# Shaping a minibinder for SH3 domain-binding glutamic acid-rich-like protein 3

The starting design is an 87-residue minibinder that lays one strand and two helices against SH3 domain-binding glutamic acid-rich-like protein 3, from Sauria.

Target sequence: PAGSRGTCLLHLFQIKSQQSEVTRVLDGKNIKYELVDISQDNALREEMRTRSGNPKAIPPQIFNGDHYCGDYELFVEAVEQNTLQEFLKLA

Starting design: SNIIYIYMLKIDMEQIPRDMREYIDEAYGRAPKSRKRRALSIRRRFERLVRAGASSEALRRVMVIAHRAMKKVERDEAEAAASSSNQ

Predicted structure:
């Protein structure tokens, strides 16, 4: 149905916008990071979902090594509350 | 200290506008007469943004409007089907 296609397209646009915001903030704070592109490997998508503990997880998903930090919503909350260092487990 | 990494989805900004165009064109083609003018306006707005190289956020905003229009099309079709069934 067309409604399902529209929802999917909106999710893709949302994902792109959210990912850009995360990297822009980290770049602005000089926090180094690496990107793991799940579009190239379904195993990476499954890894993301397993390690986040959410079988329906969508990018972006943020990690510090093996430690799950959170998704976009938690990231934005951490930025708003000035607790980004704690969120990223850097302090 | 460990490495911060972000699982992300690389999104093809060439494919997304094509998929969106198809969706908007479908909404226009299926829209009832009373909504054709608005559907055409949405389509024209989308095409101007694509030609201008607009940001993904600008395109997303048009997609929200297009999606709402399509939902109305689907609702109208469901209502028409129900009325025919009751006749």
């Amino acid at each position: 149905p067309a409604g399902s296609r529209g929802t999917c397209l909106l999710h893709l646009f949302q994902i792109k916008s959210q990912q850009s915001e995360v990297t822009r903030v980290l770049d602005g704070k000089n926090i180094k990071y690496e990107l793991v592109d799940i579009s190239q490997d379904n195993a990476l998508r499954e890894e993301m979902r397993t390690r986040s503990g959410n079988p329906k997880a969508i990018p972006p998903q943020i990690f510090n090594g093996d430690h799950y930090c959170g998704d976009y919503e938690l990231f934005v909350e951490a930025v708003e509350q000035n607790t980004l260092q704690e969120f990223l487990k850097l302090a | 200290s460990n490495i911060i990494y972000i699982y992300m989805l690389k999104i093809d900004m060439e494919q997304i506008p094509r998929d969106m165009r198809e969706y908007i064109d479908e909404a226009y083609g299926r829209a009832p007469k009373s909504r054709k003018r608005r559907a055409l306006s949405i389509r024209r707005r989308f095409e101007r943004l694509v030609r201008a190289g607009a940001s993904s956020e600008a395109l997303r905003r048009v997609m929200v409007i297009a999606h709402r229009a399509m939902k109305k099309v689907e609702r109208d079709e469901a209502e028409a089907a129900a009325s025919s069934s009751n006749q």

The binder's strand, I4 to M8, forms backbone hydrogen bonds with target E34, V36, I38, Q61 and F63. Its first and third helices cover the target's N-terminal helical region, surrounding target F13 with mostly nonpolar side chains. Residues belong to the binder unless marked as the target's.

All structures and binding outcomes here come from computation, not measurement. Each variant is built on the baseline, the best design so far, and compared with it.

## The strand and neighboring helices

Q: What do Y5->F and M20->L do together?

A: They bring a large predicted loss. F5 lacks the tyrosine hydroxyl but keeps the same contacts. L20 gives up methionine's packing against target F13 and only grazes target L9. That points toward position 20, though neither edit is tested alone.

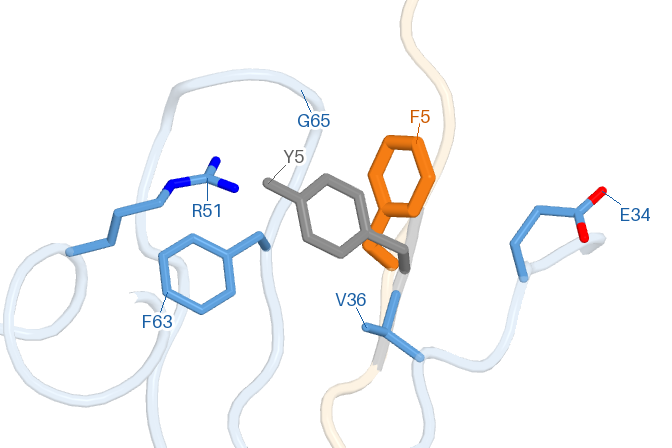
Y5->F, with the old side chain gray, the new one orange, and target E34, V36, R51, F63 and G65 blue. The close-ups each come from a single predicted structure, whose polar contacts are dashed; only those that persist from model to model count as bonds in the text.

Q: How does M8->R fare alone?

A: Predicted binding is much weaker. Arginine retains the strand's hydrogen bonds and still meets target Q19 and L35, but target D37 loses both its packing with position 8 and its bond to binder K10. A charged group may fit here less easily than methionine in this baseline.

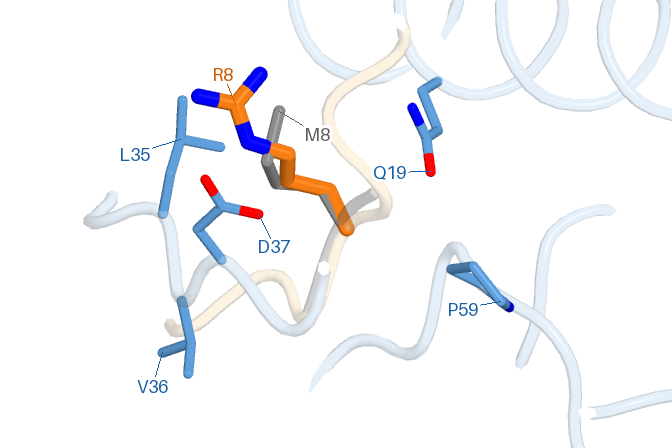
M8->R beside target Q19, L35 and D37.

Q: What about M8->Q with Y23->W?

A: Predicted affinity decreases sharply. The polar Q8 loses contact with target D37. In a shifted pose, the bulkier W23 leaves target A2, R5, G6 and L9 for a different patch around target I38 and R45, and binder I16 leaves target F13.

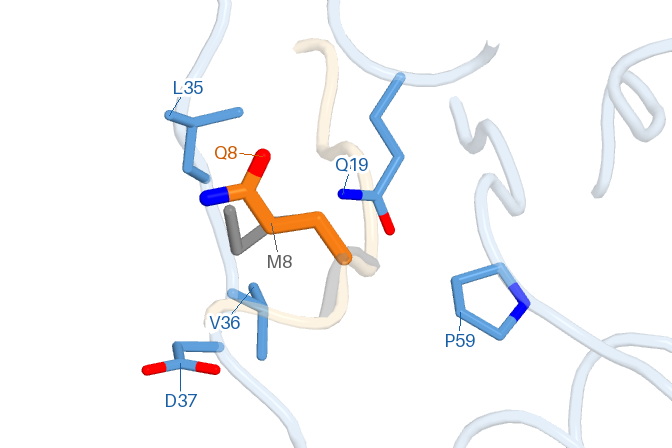
M8->Q with target Q19, L35 and D37.

Q: What follows from Y5->Q?

A: The modelled interaction gets weaker. Glutamine adds hydrogen bonds to target E34 and R51, but loses tyrosine's contact with target G65. The binder moves, separating I6 from target I62 and binder M20 from target F13. The new bonds apparently fail to repay the lost packing.

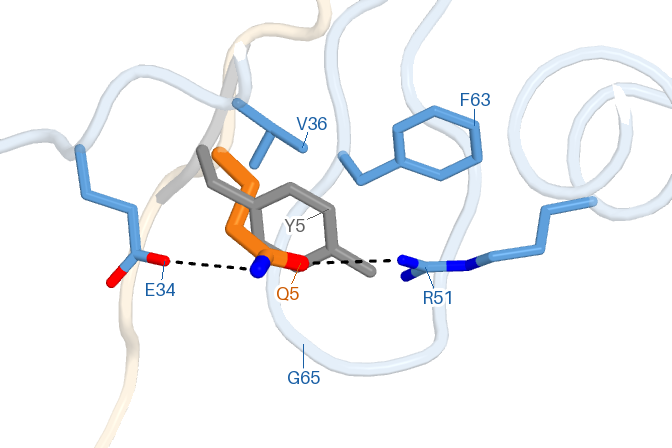
Y5->Q near target E34, V36 and R51.

Q: How do Y7->H and R60->Y compare with the baseline?

A: The pair gives a predicted loss. The smaller H7 stays among target V36, I38, M48 and F63 but lacks tyrosine's hydrogen bond to target E47. Y60 rests against target F13, as arginine does. Shorter reach at position 7 is a plausible cause.

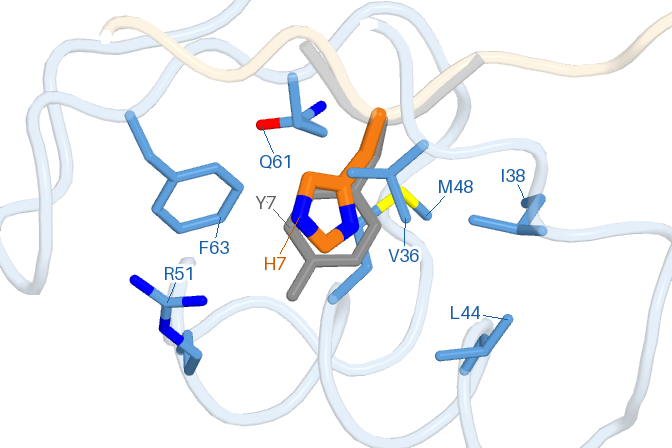
Y7->H among target V36, I38, M48 and F63.

## The loops and helix contacts alongside the strand

Q: What happens with K10->R and E26->R?

A: Predicted binding becomes far weaker. Loop residue 10 trades a backbone hydrogen bond to target D37 for a salt bridge. On the first helix, the salt bridge from E26 to target R5 gives way to two neighboring positive charges, which probably repel.

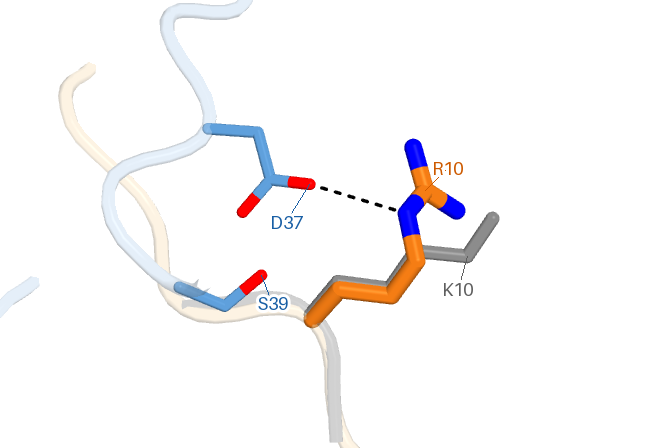
K10->R beside target D37 and S39.

Q: What is the effect of I11->M with M63->V?

A: A large predicted loss follows. The pose changes, and loop residue 11 exchanges packing against target L12, I15 and K16 for contact with target S39 and a backbone bond to target K16. The short V63 holds none of methionine's contacts with target G6, L9, L10 and F13, suggesting that length matters there.

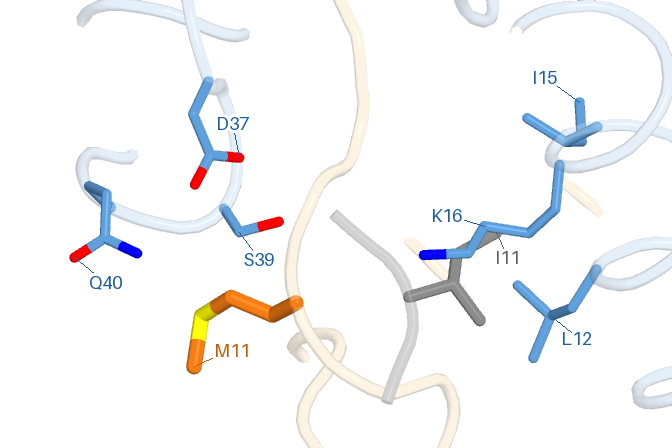
I11->M with target L12, I15, K16 and S39.

Q: How does the design respond to N2->K and E74->N?

A: Its modelled interaction gets much weaker. K2 keeps target N64 but loses target G65. N74 drops glutamate's hydrogen bonds to the backbone of target A2 and G3, and the binder shifts. A negative charge generally suits the start of a helix, so removing it may contribute.

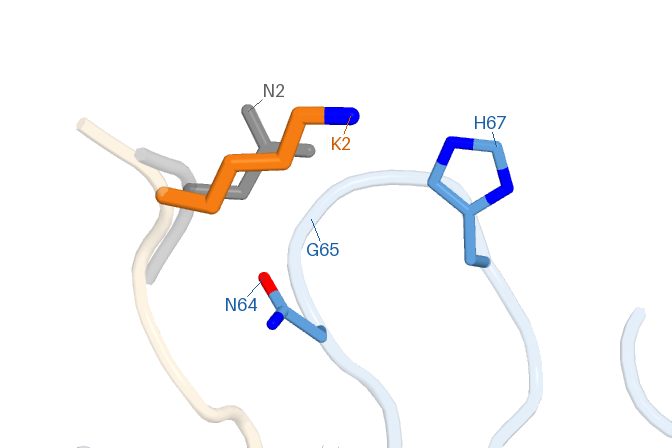
N2->K near target N64 and G65.

Q: Where do Y5->V and M8->K lead?

A: Predicted affinity decreases greatly. Both strand positions keep their backbone bonds, but the small V5 loses tyrosine's packing and K8 loses target D37. The pose moves too, so backbone pairing alone seems insufficient to hold it.

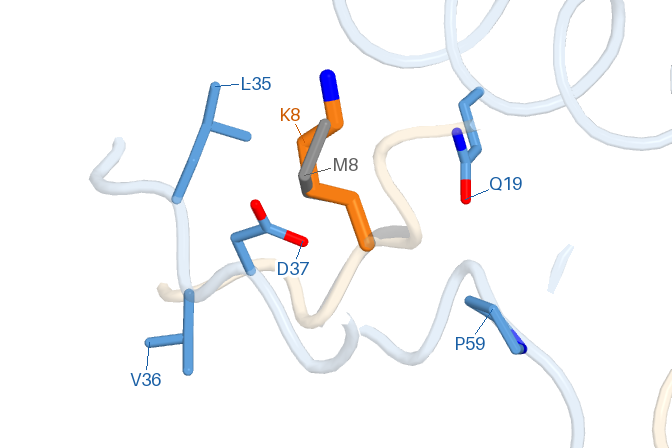
M8->K beside target Q19, L35 and D37.

Q: What does E26->L do by itself?

A: It causes a large predicted loss. Leucine cannot form the salt bridge with target R5 and only brushes target A2. Binder E22 pairs with that arginine instead, apparently without compensating. This isolated edit supports a role for the acid at position 26.

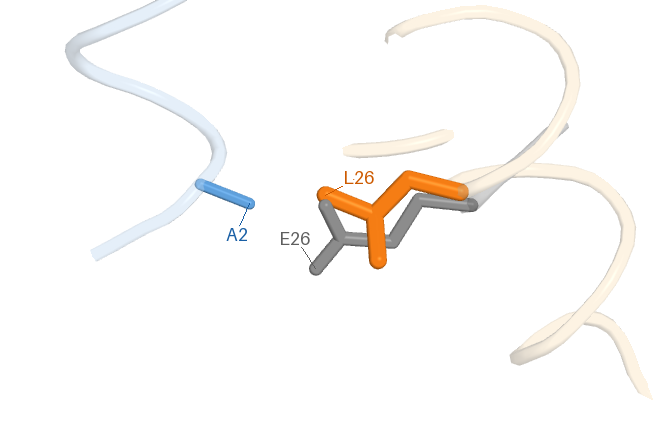
E26->L near target A2, with the old binder laid onto the new pose.

## Strand side chains and the rim around target F13

Q: What comes of Y5->K?

A: Predicted binding is much stronger, and this variant becomes the baseline. Lysine keeps the packing with target V36 and the backbone bond to target F63, while shedding contacts with target E34 and G65. The contacts do not explain the gain. Attraction to the nearby acidic target E34 is possible, although no salt bridge appears.

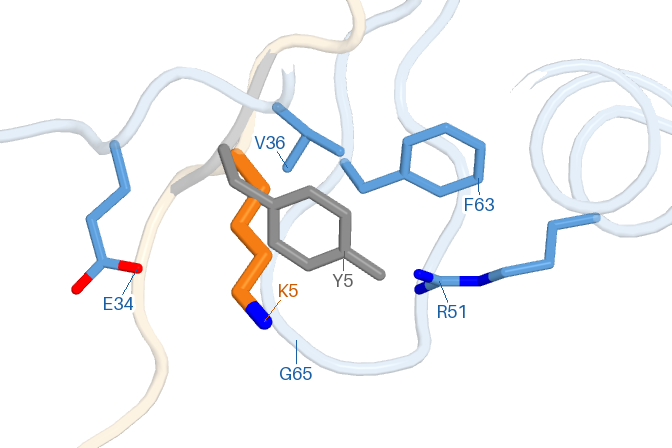
Y5->K with target E34, V36 and F63.

Q: With K5 in place, what do P17->K and R60->Q do?

A: Predicted affinity increases, and both edits join the baseline. Position 17 has no lasting target contact before or after, and Q60 lies against target F13 as arginine does. Binder M13 now reaches target F13 too. Replacing proline may steady the first helix, but the two edits' effects cannot be separated.

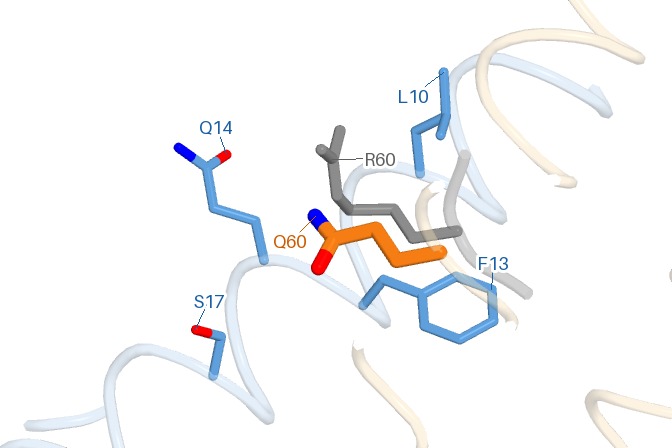
R60->Q beside target L10, F13 and Q14.

Q: How does M8->R fare here, paired with S56->Q?

A: Predicted binding is about the same, so the baseline stays. R8 loses side-chain packing with target V36 and D37, while the longer Q56 keeps target K16 and adds target F13. Either that addition or the changed baseline may offset arginine's earlier cost.

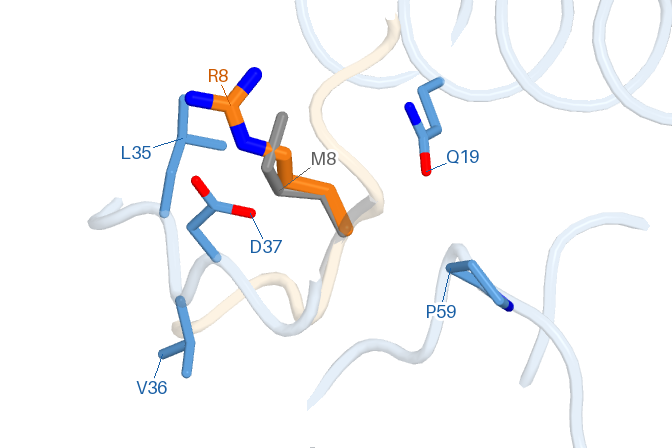
M8->R among target Q19, L35, V36 and D37.

Q: What about N2->H with K5->R?

A: Predicted affinity is essentially unchanged, and neither edit is kept. H2 meets target L90 instead of skimming target N64 and G65. R5 preserves lysine's contacts and adds a salt bridge to target E34. This fits a preference for positive charge at position 5, though the extra bridge brings no evident benefit.

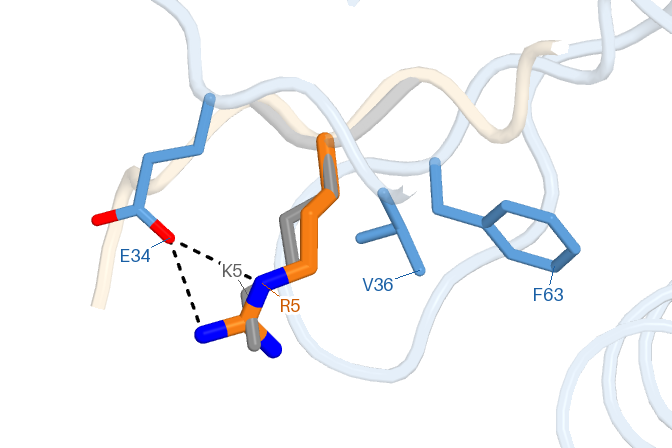
K5->R beside target E34, V36 and F63.

## Nonpolar packing on the helices and strand

Q: What results from I3->L and M20->R?

A: The modelled interaction gets far weaker. L3 loses packing with target E34 but gains a backbone bond to target N64. R20 leaves target F13 and finds no stable partner. Charge may be poorly suited to this nonpolar patch, though either edit could contribute.

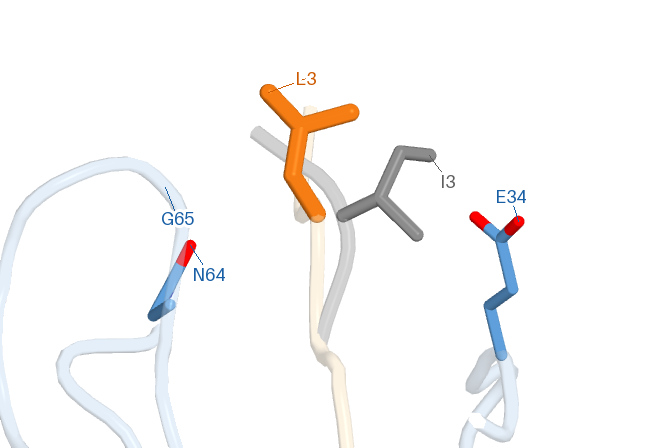
I3->L near target E34, N64 and G65.

Q: What does L59->A change?

A: Predicted affinity decreases steeply. Alanine still touches target F13, but binder M63 loses that ring and binder S56 loses target K16. Leucine's bulk probably supports the surrounding packing on the third helix.

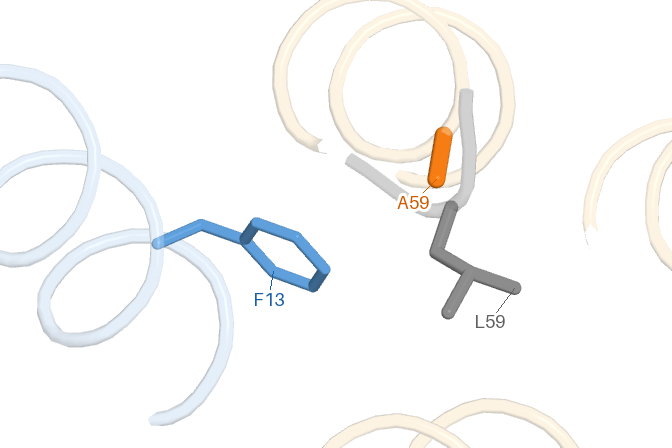
L59->A beside target F13.

Q: How do Y7->E and M20->K fare?

A: They produce a large predicted loss. No reliable pose emerges, so the new contacts are unknown. Both edits put charge where the baseline has largely nonpolar packing, Y7 against target V36, I38, M48 and F63, and binder M20 against target F13, which may explain the outcome.

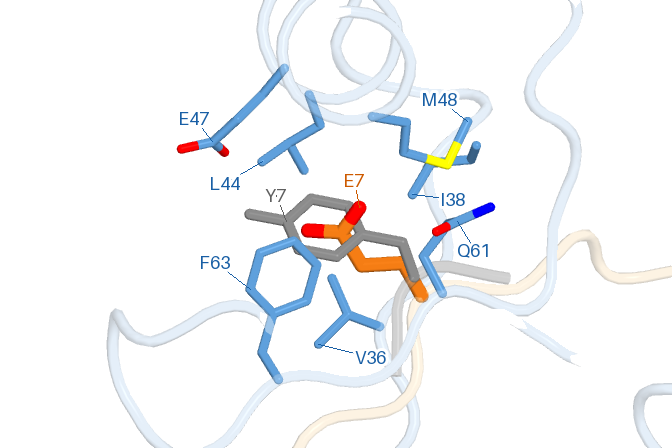
Y7->E with target V36, I38, E47, M48 and F63.

Q: What happens with L59->I and V64->I?

A: Predicted binding is weaker. I59 still meets target F13, and I64 sits more fully against target L10 than valine does. However, binder S56 loses target K16 and binder M63 loses target G6. Even small changes in branching and size seem able to disturb this helix face.

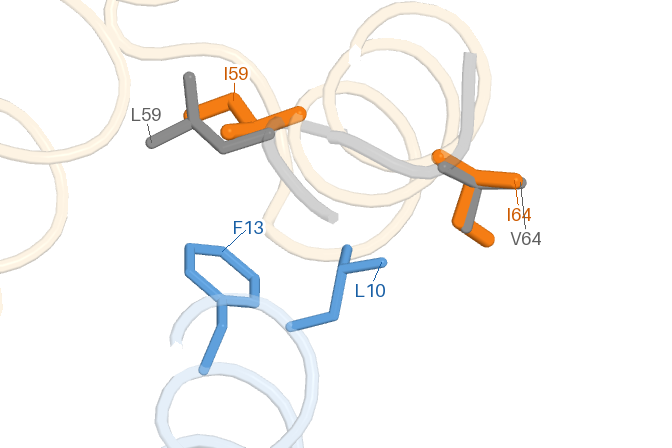
L59->I and V64->I near target L10 and F13, with the old binder laid onto the new pose.

Q: What do L59->F and M70->A do together?

A: The result is a large predicted loss. F59 maintains contact with target F13, while the short A70 scarcely reaches target A2, methionine's packing partner. Lost packing there, an awkward fit for the larger ring, or both could be responsible.

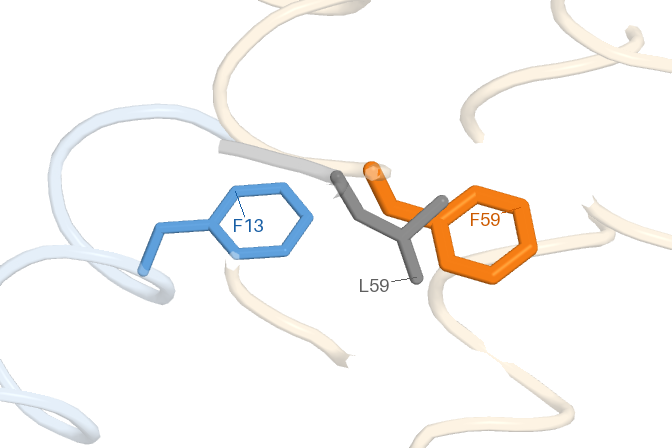
L59->F beside target F13.

## The whole interface

The best design carries Y5->K, P17->K and R60->Q. Its predicted binding is much stronger than the starting design's, and its interface is modelled with confidence.

Final design: SNIIKIYMLKIDMEQIKRDMREYIDEAYGRAPKSRKRRALSIRRRFERLVRAGASSEALQRVMVIAHRAMKKVERDEAEAAASSSNQ

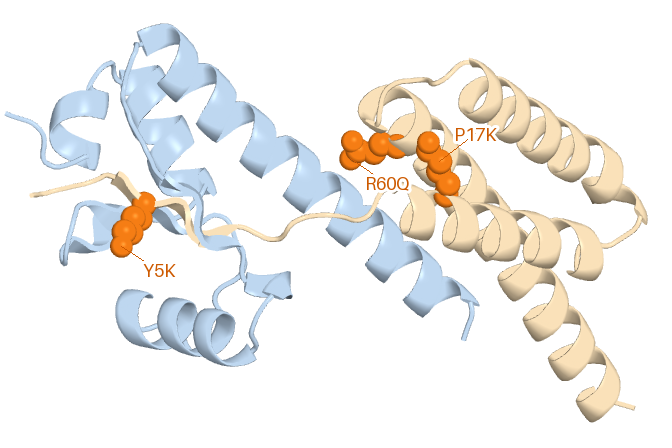
The final complex, with the target pale blue, the binder pale orange, and side chains that differ from the start as orange spheres.

The predictions favor a backbone-paired strand with nonpolar I4 and I6, a tyrosine at 7 that both packs and bonds to target E47, and methionine at 8, although arginine is tolerated there in one combination. Position 5 does best with a long, positive side chain, and lysine there is the only edit to give a predicted gain alone.

On the helices, they favor nonpolar M20, L59 and M63 around target F13, with binder I11, Y23 and M70 extending the packing. Binder K17 and Q60 are favored as a pair. Acids suit position 26, opposite target R5, and probably position 74, at the start of the target's helix.

They argue against removing the acid at 26 or shrinking L59. Less certainly, because the edits come in pairs, they also argue against charge at 7 or 20 and shorter side chains at 63 or 70. A new polar contact is no assurance of a predicted gain, especially when existing packing is lost.